Scientist: The target is a phage tail assembly chaperone from Eubacteriales: MDFQEFMLGNALPVENRKVTVSKRFVKDGKAIPWEIRAITNDEDETLRKNFMRRVPAPGKAGKRGQYVQDFDGPGYMSALCAACVVYPNLNDAALQDSYKVKDAEALLRAMLTPGELGDLAAEVQEHCGFDVSMADKVEEAKN

The starting binder is an 81-residue minibinder: HERESEGESEREREKRERRERVLAELREHHRRKRDYFRNLQLNYLRRNGPGAENSADGKMFAGILRKIAKRYRRLVAELFS

Predicted structure:
């Protein structure tokens, strides 16, 4: 049995997606599209673990020393977005310096308004987590 | 012609049925996406108390939900354009 088509490097890559995140970053009078990649399952699992915290349970249970898991949703969302953005390069030192930040996640939060970050997060989640473009299905059905 | 009229009726019925199937898929896709982000939003608001909706993170979640709803409405409108 030959599995060459399944070997790392032989499978077709998941294509990056260009998205309009913000109209405030302009070249030649046009908003510059951002480019996002798909996250792998292993990357996402590692990322989610970084945002799980054990915190004291609320109320009497917490006073008795019981703990519950607490997920930092906002932190995860911004980290996921930072991991998926391939253009602009959020790890570029000059770009980070211009915003006086030291990492890609902080840069993203400095560059974008909360609404723009929300728009990016929705696009990243669509690209990484949900299948088949509903826009394509709608176009096919309406004809 | 009766055959032409019957043929157009069958084409119209098939198109309507296809649109109804896609609409059902749109609704379910939208529901899953909205519920996922709404749960994250509610958990954030519960943890951070009154006024959290006005924080940067609160506004981010509101923005996600607005974009999802706007995209859904646009796709429904296109389906029946």
């Amino acid at each position: 049995m030959d599995f060459q088509e399944f070997m790392l490097g032989n499978a077709l890559p998941v294509e990056n997606r260009k998205v309009t995140v913000s109209k405030r970053f302009v070249k030649d009078g046009k908003a510059i599209p951002w480019e996002i990649r798909a996250i792998t399952n292993d990357e996402d699992e590692t990322l989610r673990k970084n945002f799980m915290r054990r915190v004291p349970a609320p109320g009497k249970a917490g006073k008795r020393g019981q703990y519950v898991q607490d997920f930092d949703g906002p932190g995860y969302m911004s980290a996921l977005c930072a991991a998926c953005v391939v253009y602009p390069n959020l790890n570029d030192a000059a770009l980070q310096d211009s915003y006086k930040v030291k990492d890609a996640e902080a840069l993203l939060r400095a560059m974008l308004t909360p609404g723009e970050l929300g728009d990016l997060a929705a696009e990243v989640q669509e690209h990484c987590g949900f299948d088949v473009s509903m826009a394509d299905k709608v176009e096919e059905a309406k004809n | 012609h009766e055959r032409e009229s019957e043929g157009e009726s069958e084409r119209e019925r098939e198109k309507r049925e296809r649109r109804e199937r896609v609409l059902a898929e749109l609704r379910e896709h939208h529901r899953r996406k909205r519920d996922y982000f709404r749960n994250l939003q509610l958990n954030y608001l519960r943890r951070n108390g009154p006024g959290a909706e006005n924080s940067a993170d609160g506004k981010m979640f509101a923005g996600i939900l607005r974009k999802i709803a706007k995209r859904y409405r646009r796709l429904v409108a296109e389906l029946f354009s």

Where do they meet?

Colleague: Two binder helices lie along a mostly helical target surface, including hydrophobic Pro74, Met77, Met134 and Val138 and acidic Asp70, Glu123 and Glu126. All structures and outcomes here are computed, not measured, with each effect coming from a comparison of predicted interfaces.

Scientist: Binder Leu26, in helix 1, packs against target Met134, while binder Glu78, in helix 2, only grazes target Val138 and Lys142. Do Leu26Ile and Glu78Lys improve or spoil binding?

Colleague: They improve predicted binding, making this the running best. Ile26 keeps the Met134 contact. Lys78 rests on target Val138, forms a salt bridge with Glu139 and makes a backbone hydrogen bond to Lys142. Closer contact there may help, but neither substitution is isolated.

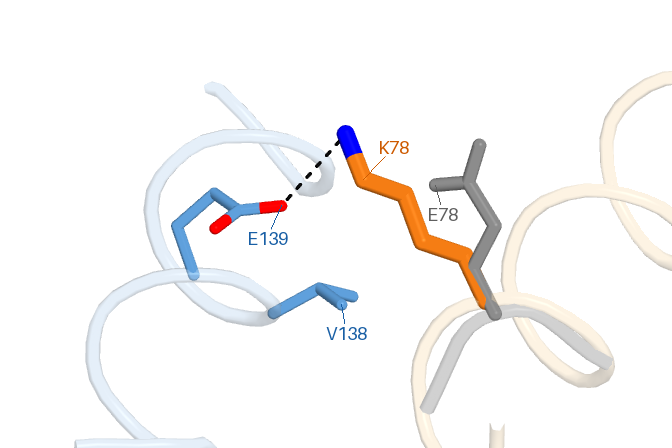
Glu78Lys beside target Val138 and Glu139, with the old side chain gray, the new one orange and target residues blue. In every panel, a dashed line is a polar contact in that particular model; a bond that most other predictions lack is treated as absent in the text.

Scientist: Binder Arg47, in helix 1, pairs with target Asp70 near like-charged Arg53. Is the effect of Arg47Lys with Lys78Asp, at that new Glu139 bridge, positive, negative or null?

Colleague: Null, as predicted. Lys47 keeps its bridge and hydrogen-bonds to the target's Phe71 backbone. Asp78 faces like-charged target Glu139 but pairs with Lys142, so either charge apparently finds a partner.

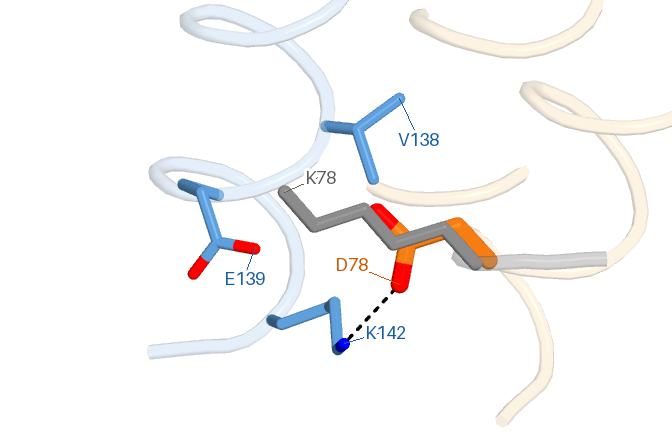
Lys78Asp with target Val138, Glu139 and Lys142.

Scientist: Binder Arg46 has no steady contact, and Leu79 packs against target Val138. Do Arg46Tyr and Leu79Phe weaken or strengthen binding?

Colleague: They weaken it in the model. Tyr46 finds no lasting partner, and Phe79 still meets Val138, but binder Val22 loses that contact. The ring may crowd its neighbors, though either substitution could be responsible.

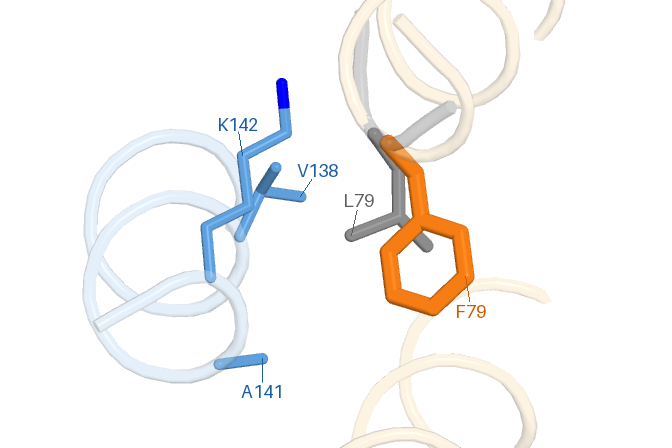
Leu79Phe with target Val138, Ala141 and Lys142.

Scientist: In helix 1, Arg18 hydrogen-bonds to the target's Asn143 backbone and Tyr44 lies on target Pro74. What would you expect from Arg18Gln with Tyr44Trp?

Colleague: Probably weaker binding. Gln18 trades the hydrogen bond for contact with target Ala141, while Trp44 stays on Pro74. The lost bond or the bulkier ring could explain it.

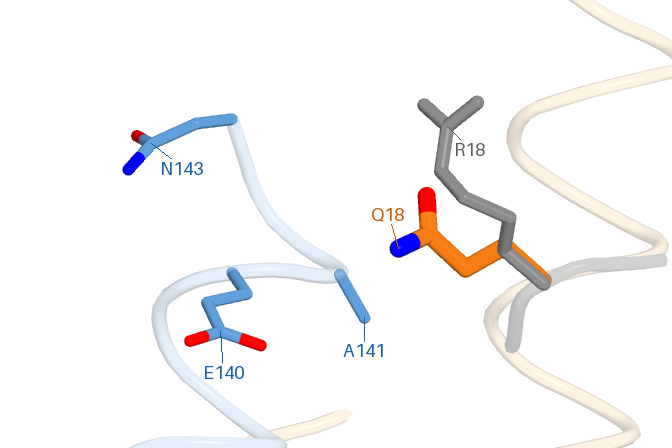
Arg18Gln near target Glu140, Ala141 and Asn143.

Scientist: Binder His29 hydrogen-bonds to target Glu126 and touches Asp131 and Met134. Binder Lys33 forms salt bridges with Glu126 and Asp131. After His29Asn and Lys33Leu, does the binder attach better?

Colleague: No, it is predicted to attach far less well. Asn29 keeps only Met134, and Leu33 has no steady contact. This design may depend on polar partners for that acidic patch.

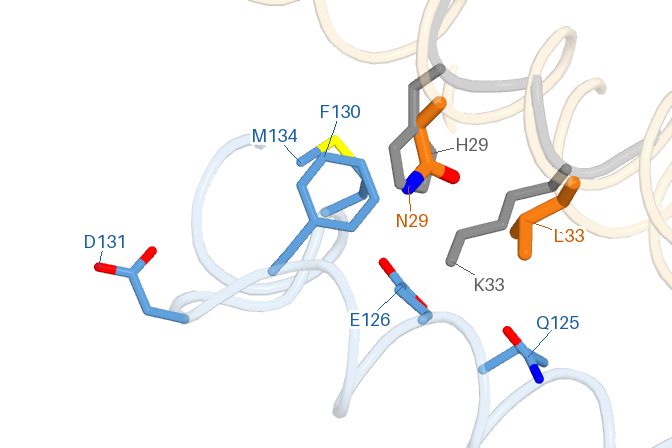
His29Asn and Lys33Leu near target Glu126, Asp131 and Met134.

Scientist: Binder Tyr36 packs against target Met77. In helix 2, Lys67 lies along target Asp119 and Ala122 and pairs with Glu123. Do Tyr36Glu and Lys67Tyr improve or spoil binding?

Colleague: They spoil predicted binding badly. The model cannot place the binder with confidence, so the new contacts are unknown. A charge beside hydrophobic Met77 is one possible cause.

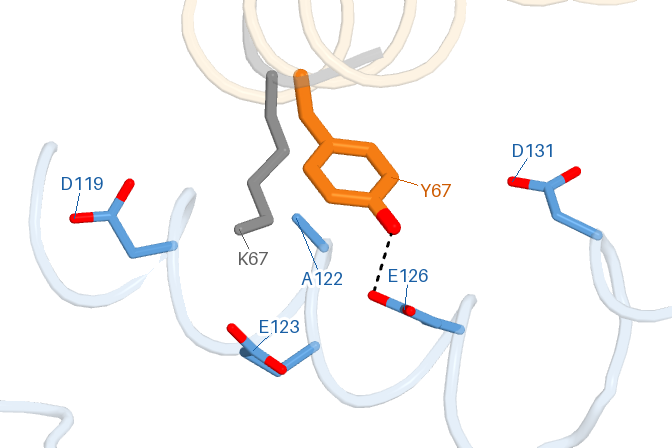
Lys67Tyr with target Asp119, Ala122 and Glu123.

Scientist: Take Arg18Met and Lys33Tyr, replacing the partners of the target's Asn143 backbone and its Glu126–Asp131 patch. Positive, negative or null?

Colleague: Strongly negative, by prediction. Met18 touches target Ala141. Tyr33 hydrogen-bonds to the backbone of target Gln125 and Glu126 and packs against Phe130. These contacts seemingly fail to make up for the lost salt bridges and Asn143 bond.

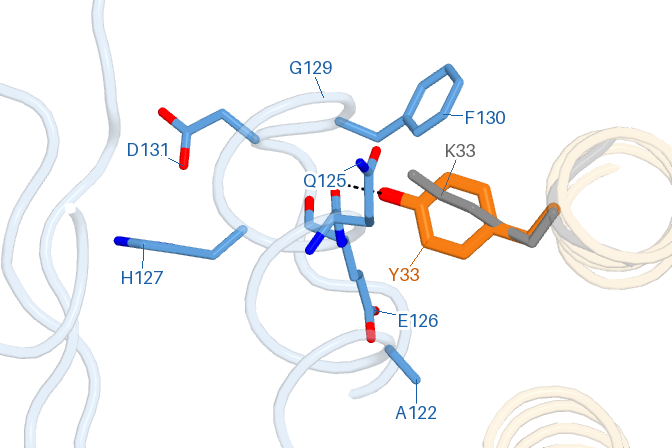
Lys33Tyr near target Gln125, Glu126, Phe130 and Asp131.

Scientist: Binder Ile26 sits on target Met134, and Arg47 pairs with target Asp70. Do Ile26Leu and Arg47Lys weaken or strengthen binding?

Colleague: Neither; predicted binding is steady. Both conservative substitutions keep those partners. This hints that the earlier gain owes more to position 78 than to 26.

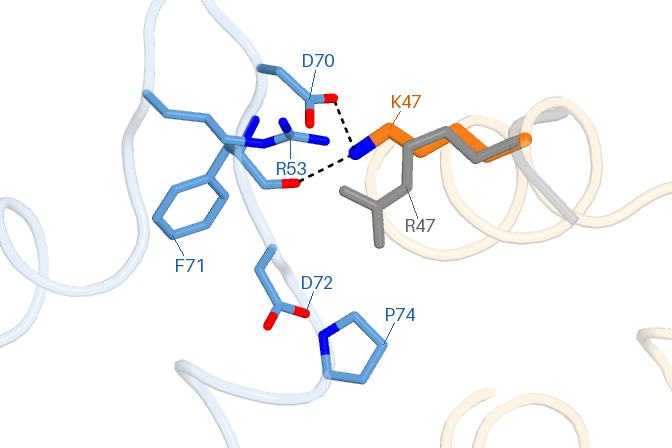
Arg47Lys near target Arg53, Asp70 and Phe71.

Scientist: Binder Phe37, in helix 1, packs against target Met77 and Gln125. What would you expect from Phe37Asn together with Arg47Lys, at the Asp70 bridge?

Colleague: Probably stronger binding, and both carry forward into the new running best. Asn37 hydrogen-bonds to target Gln125, and Lys47 engages Asp70 and the Phe71 backbone. Binder Ile64 now reaches target Met77, while Lys33 exchanges its Asp131 bridge for the Gln125 backbone. Since Arg47Lys appears in neutral pairs, I suspect the amide pairing at 37 helps, though it is never tested alone.

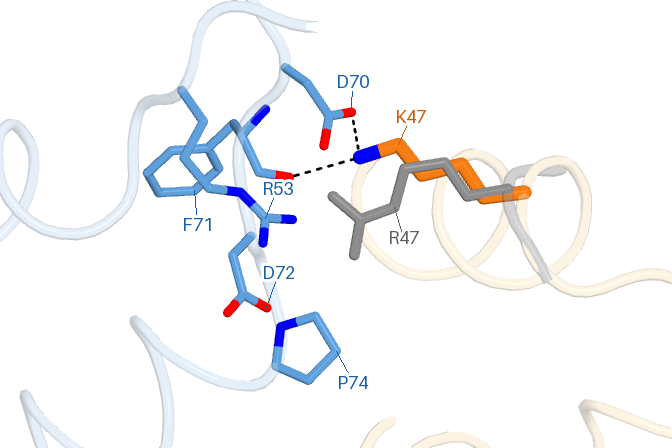
Arg47Lys with target Asp70, Phe71 and Pro74.

Scientist: Binder His30 has no steady contact, and Lys78 meets target Val138, Glu139 and Lys142. After His30Tyr and Lys78Asp, does the binder attach better?

Colleague: No, about as before in the model. Tyr30 gains a hydrogen bond to target Glu126 as binder His29 loses its own, and Asp78 again pairs with Lys142. Both look like even trades.

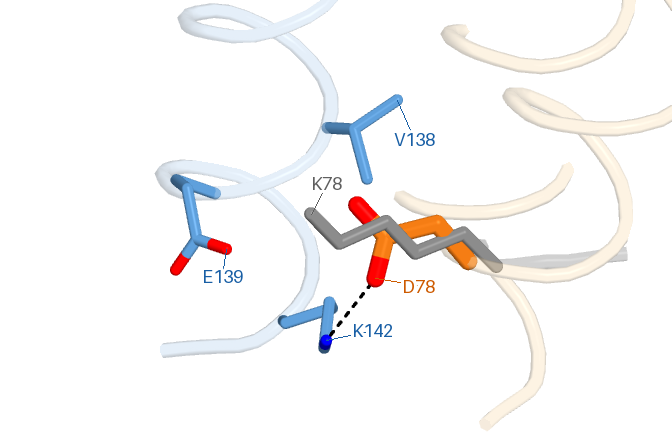
Lys78Asp beside target Val138, Glu139 and Lys142.

Scientist: His29 bonds to target Glu126 and touches Met134, next to the unengaged His30. Do His29Asn and His30Tyr improve or spoil binding?

Colleague: They seem to do neither to predicted binding. Asn29 keeps Met134 and bonds to target Asp131, while Tyr30 has no steady partner. Binder Lys33 regains its Asp131 bridge, perhaps compensating. Binder Arg18 loses its Asn143 bond, so that bond looks dispensable here.

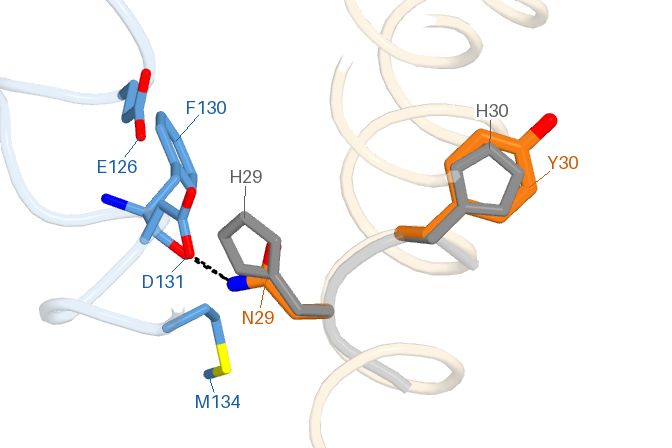
His29Asn and His30Tyr near target Glu126, Asp131 and Met134.

Scientist: Binder Lys67 and Lys78 form salt bridges with target Glu123 and Glu139, respectively. Is the effect of Lys67Phe with Lys78Leu positive, negative or null?

Colleague: The predicted effect is null. Phe67 lies along target Asp119, Ala122 and Glu123. Leu78 keeps Val138 and the backbone bond to Lys142. Packing may substitute for both bridges. Tolerance of a ring at 67 also casts suspicion on Tyr36Glu for the earlier loss.

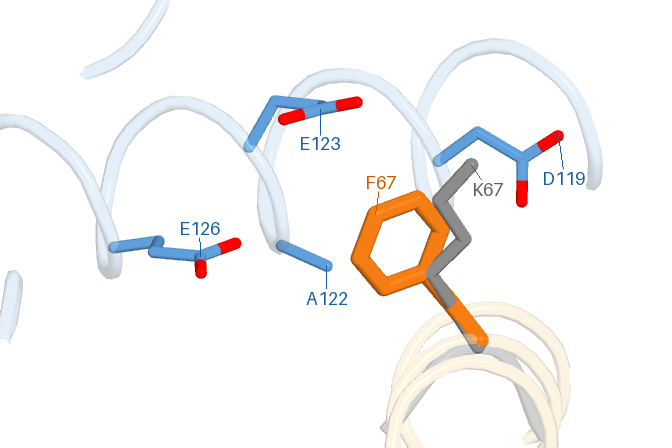
Lys67Phe against target Asp119, Ala122 and Glu123.

Scientist: Binder His29 bonds to target Glu126. Arg71, in helix 2, touches Glu126 and pairs with Glu123, near like-charged target Arg17. Do His29Lys and Arg71Ser weaken or strengthen binding?

Colleague: Neither, according to the prediction. Lys29 forms salt bridges with target Glu126 and Asp131, while Ser71 loses steady contact. Gains and losses may cancel.

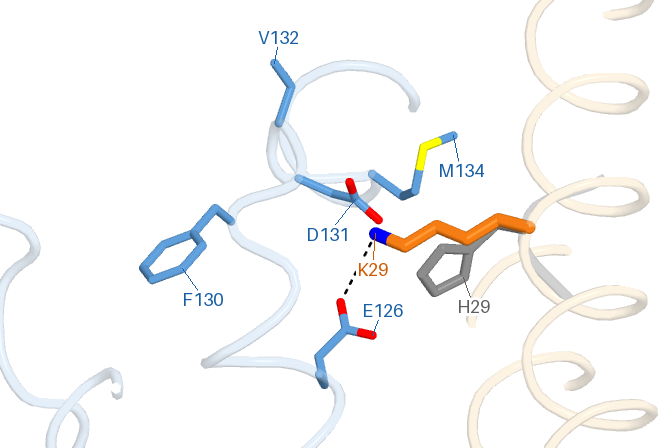
His29Lys with target Glu126, Asp131 and Met134.

Scientist: What would you expect from His29Asn with Lys78Asp, where the old residues engage target Glu126 and Glu139?

Colleague: Probably no change in binding. Asn29 touches only target Met134, and Asp78 keeps Val138 and pairs with Lys142. Binder Lys33 again picks up target Asp131, which may cushion the loss.

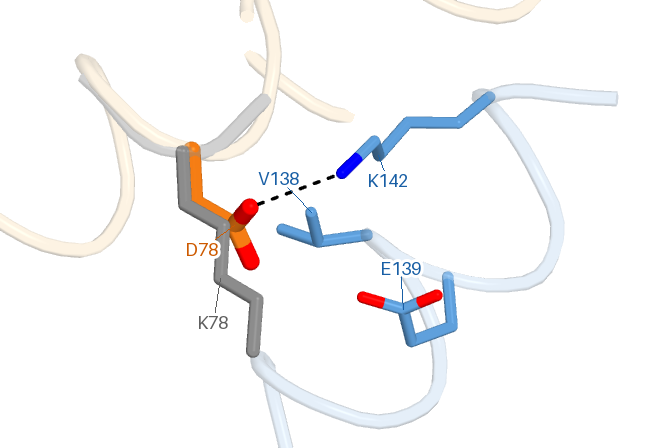
Lys78Asp near target Val138, Glu139 and Lys142.

Scientist: Binder Lys33 currently bonds to the target's Gln125 backbone, and His29 to Glu126. After His29Asn and Lys33Pro, does the binder attach better?

Colleague: No, predicted attachment is about as before. Asn29 merely brushes target Val132 and Met134, and Pro33 has no steady contact. That is surprising, since proline disrupts helices and the leucine variant fares so poorly. Lys33 may matter less once Asn37 is present, but the contacts don't settle it.

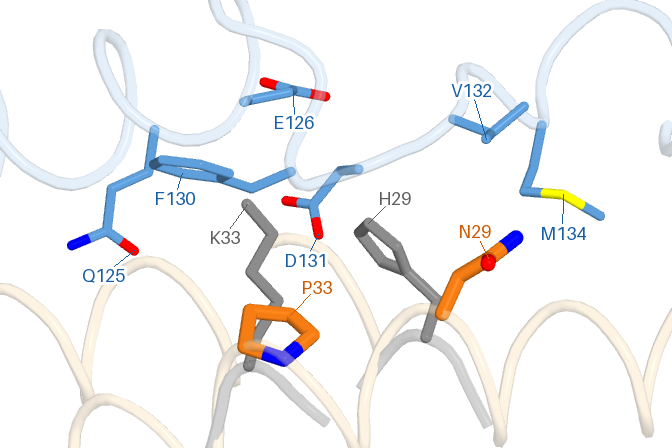
His29Asn and Lys33Pro near target Gln125, Glu126 and Met134.

Scientist: In helix 2, Phe61 packs against target Pro74 and Leu79 against Val138. Do Phe61Met and Leu79Met improve or spoil binding?

Colleague: Neither, in the model. Both methionines keep those contacts, and Met79 also reaches target Ala141. Binder Val22 loses Val138, as with Phe79, so that loss alone probably doesn't explain the phenylalanine variant's decline.

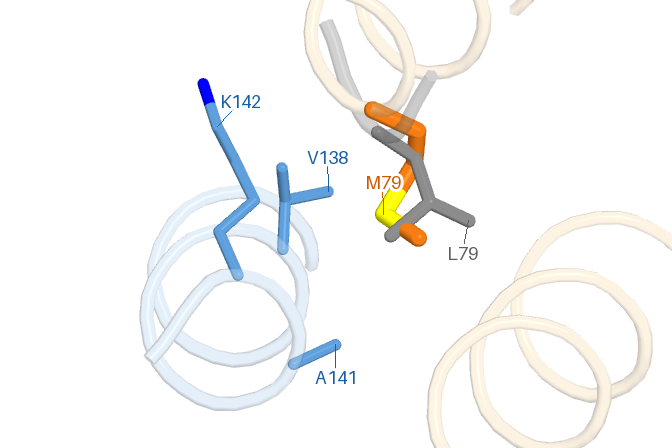
Leu79Met with target Val138, Ala141 and Lys142.

Scientist: Which design is best overall?

Colleague: The one carrying Leu26Ile, Phe37Asn, Arg47Lys and Glu78Lys. It is predicted to bind far better than the start, with a confidently modelled interface: HERESEGESEREREKRERRERVLAEIREHHRRKRDYNRNLQLNYLRKNGPGAENSADGKMFAGILRKIAKRYRRLVAKLFS

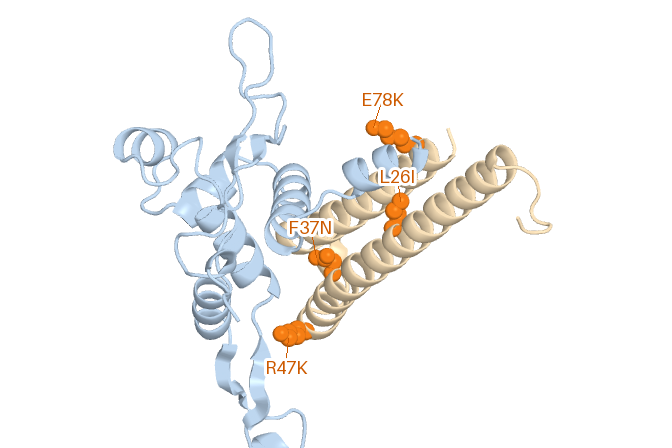
The final complex, with the target pale blue, the binder pale orange and side chains that differ from the start as orange spheres.

Scientist: What does this target want from a binder?

Colleague: The predictions favor hydrophobic cover at both ends of the site. Binder Tyr44, Met60, Phe61 and Ile64 cover target Pro74 and Met77, while Val22, Leu75 and Leu79 cover the Met134–Val138 stretch. Several of these are never varied, so their roles rest on contacts alone.

They also favor a hydrogen-bonding amide at binder 37 facing target Gln125, and retain a positive residue at 47 facing Asp70. At 78, contact with target Val138 and Lys142 seems more important than charge. Binder positions 29, 30, 67 and 71 tolerate change in the final design.

Keeping binder Arg18, Lys33 and Tyr36 is the cautious choice. Avoid leucine or tyrosine at 33, glutamate at 36, and larger rings at 44 or 79, bearing in mind that each predicted loss comes from a pair of substitutions.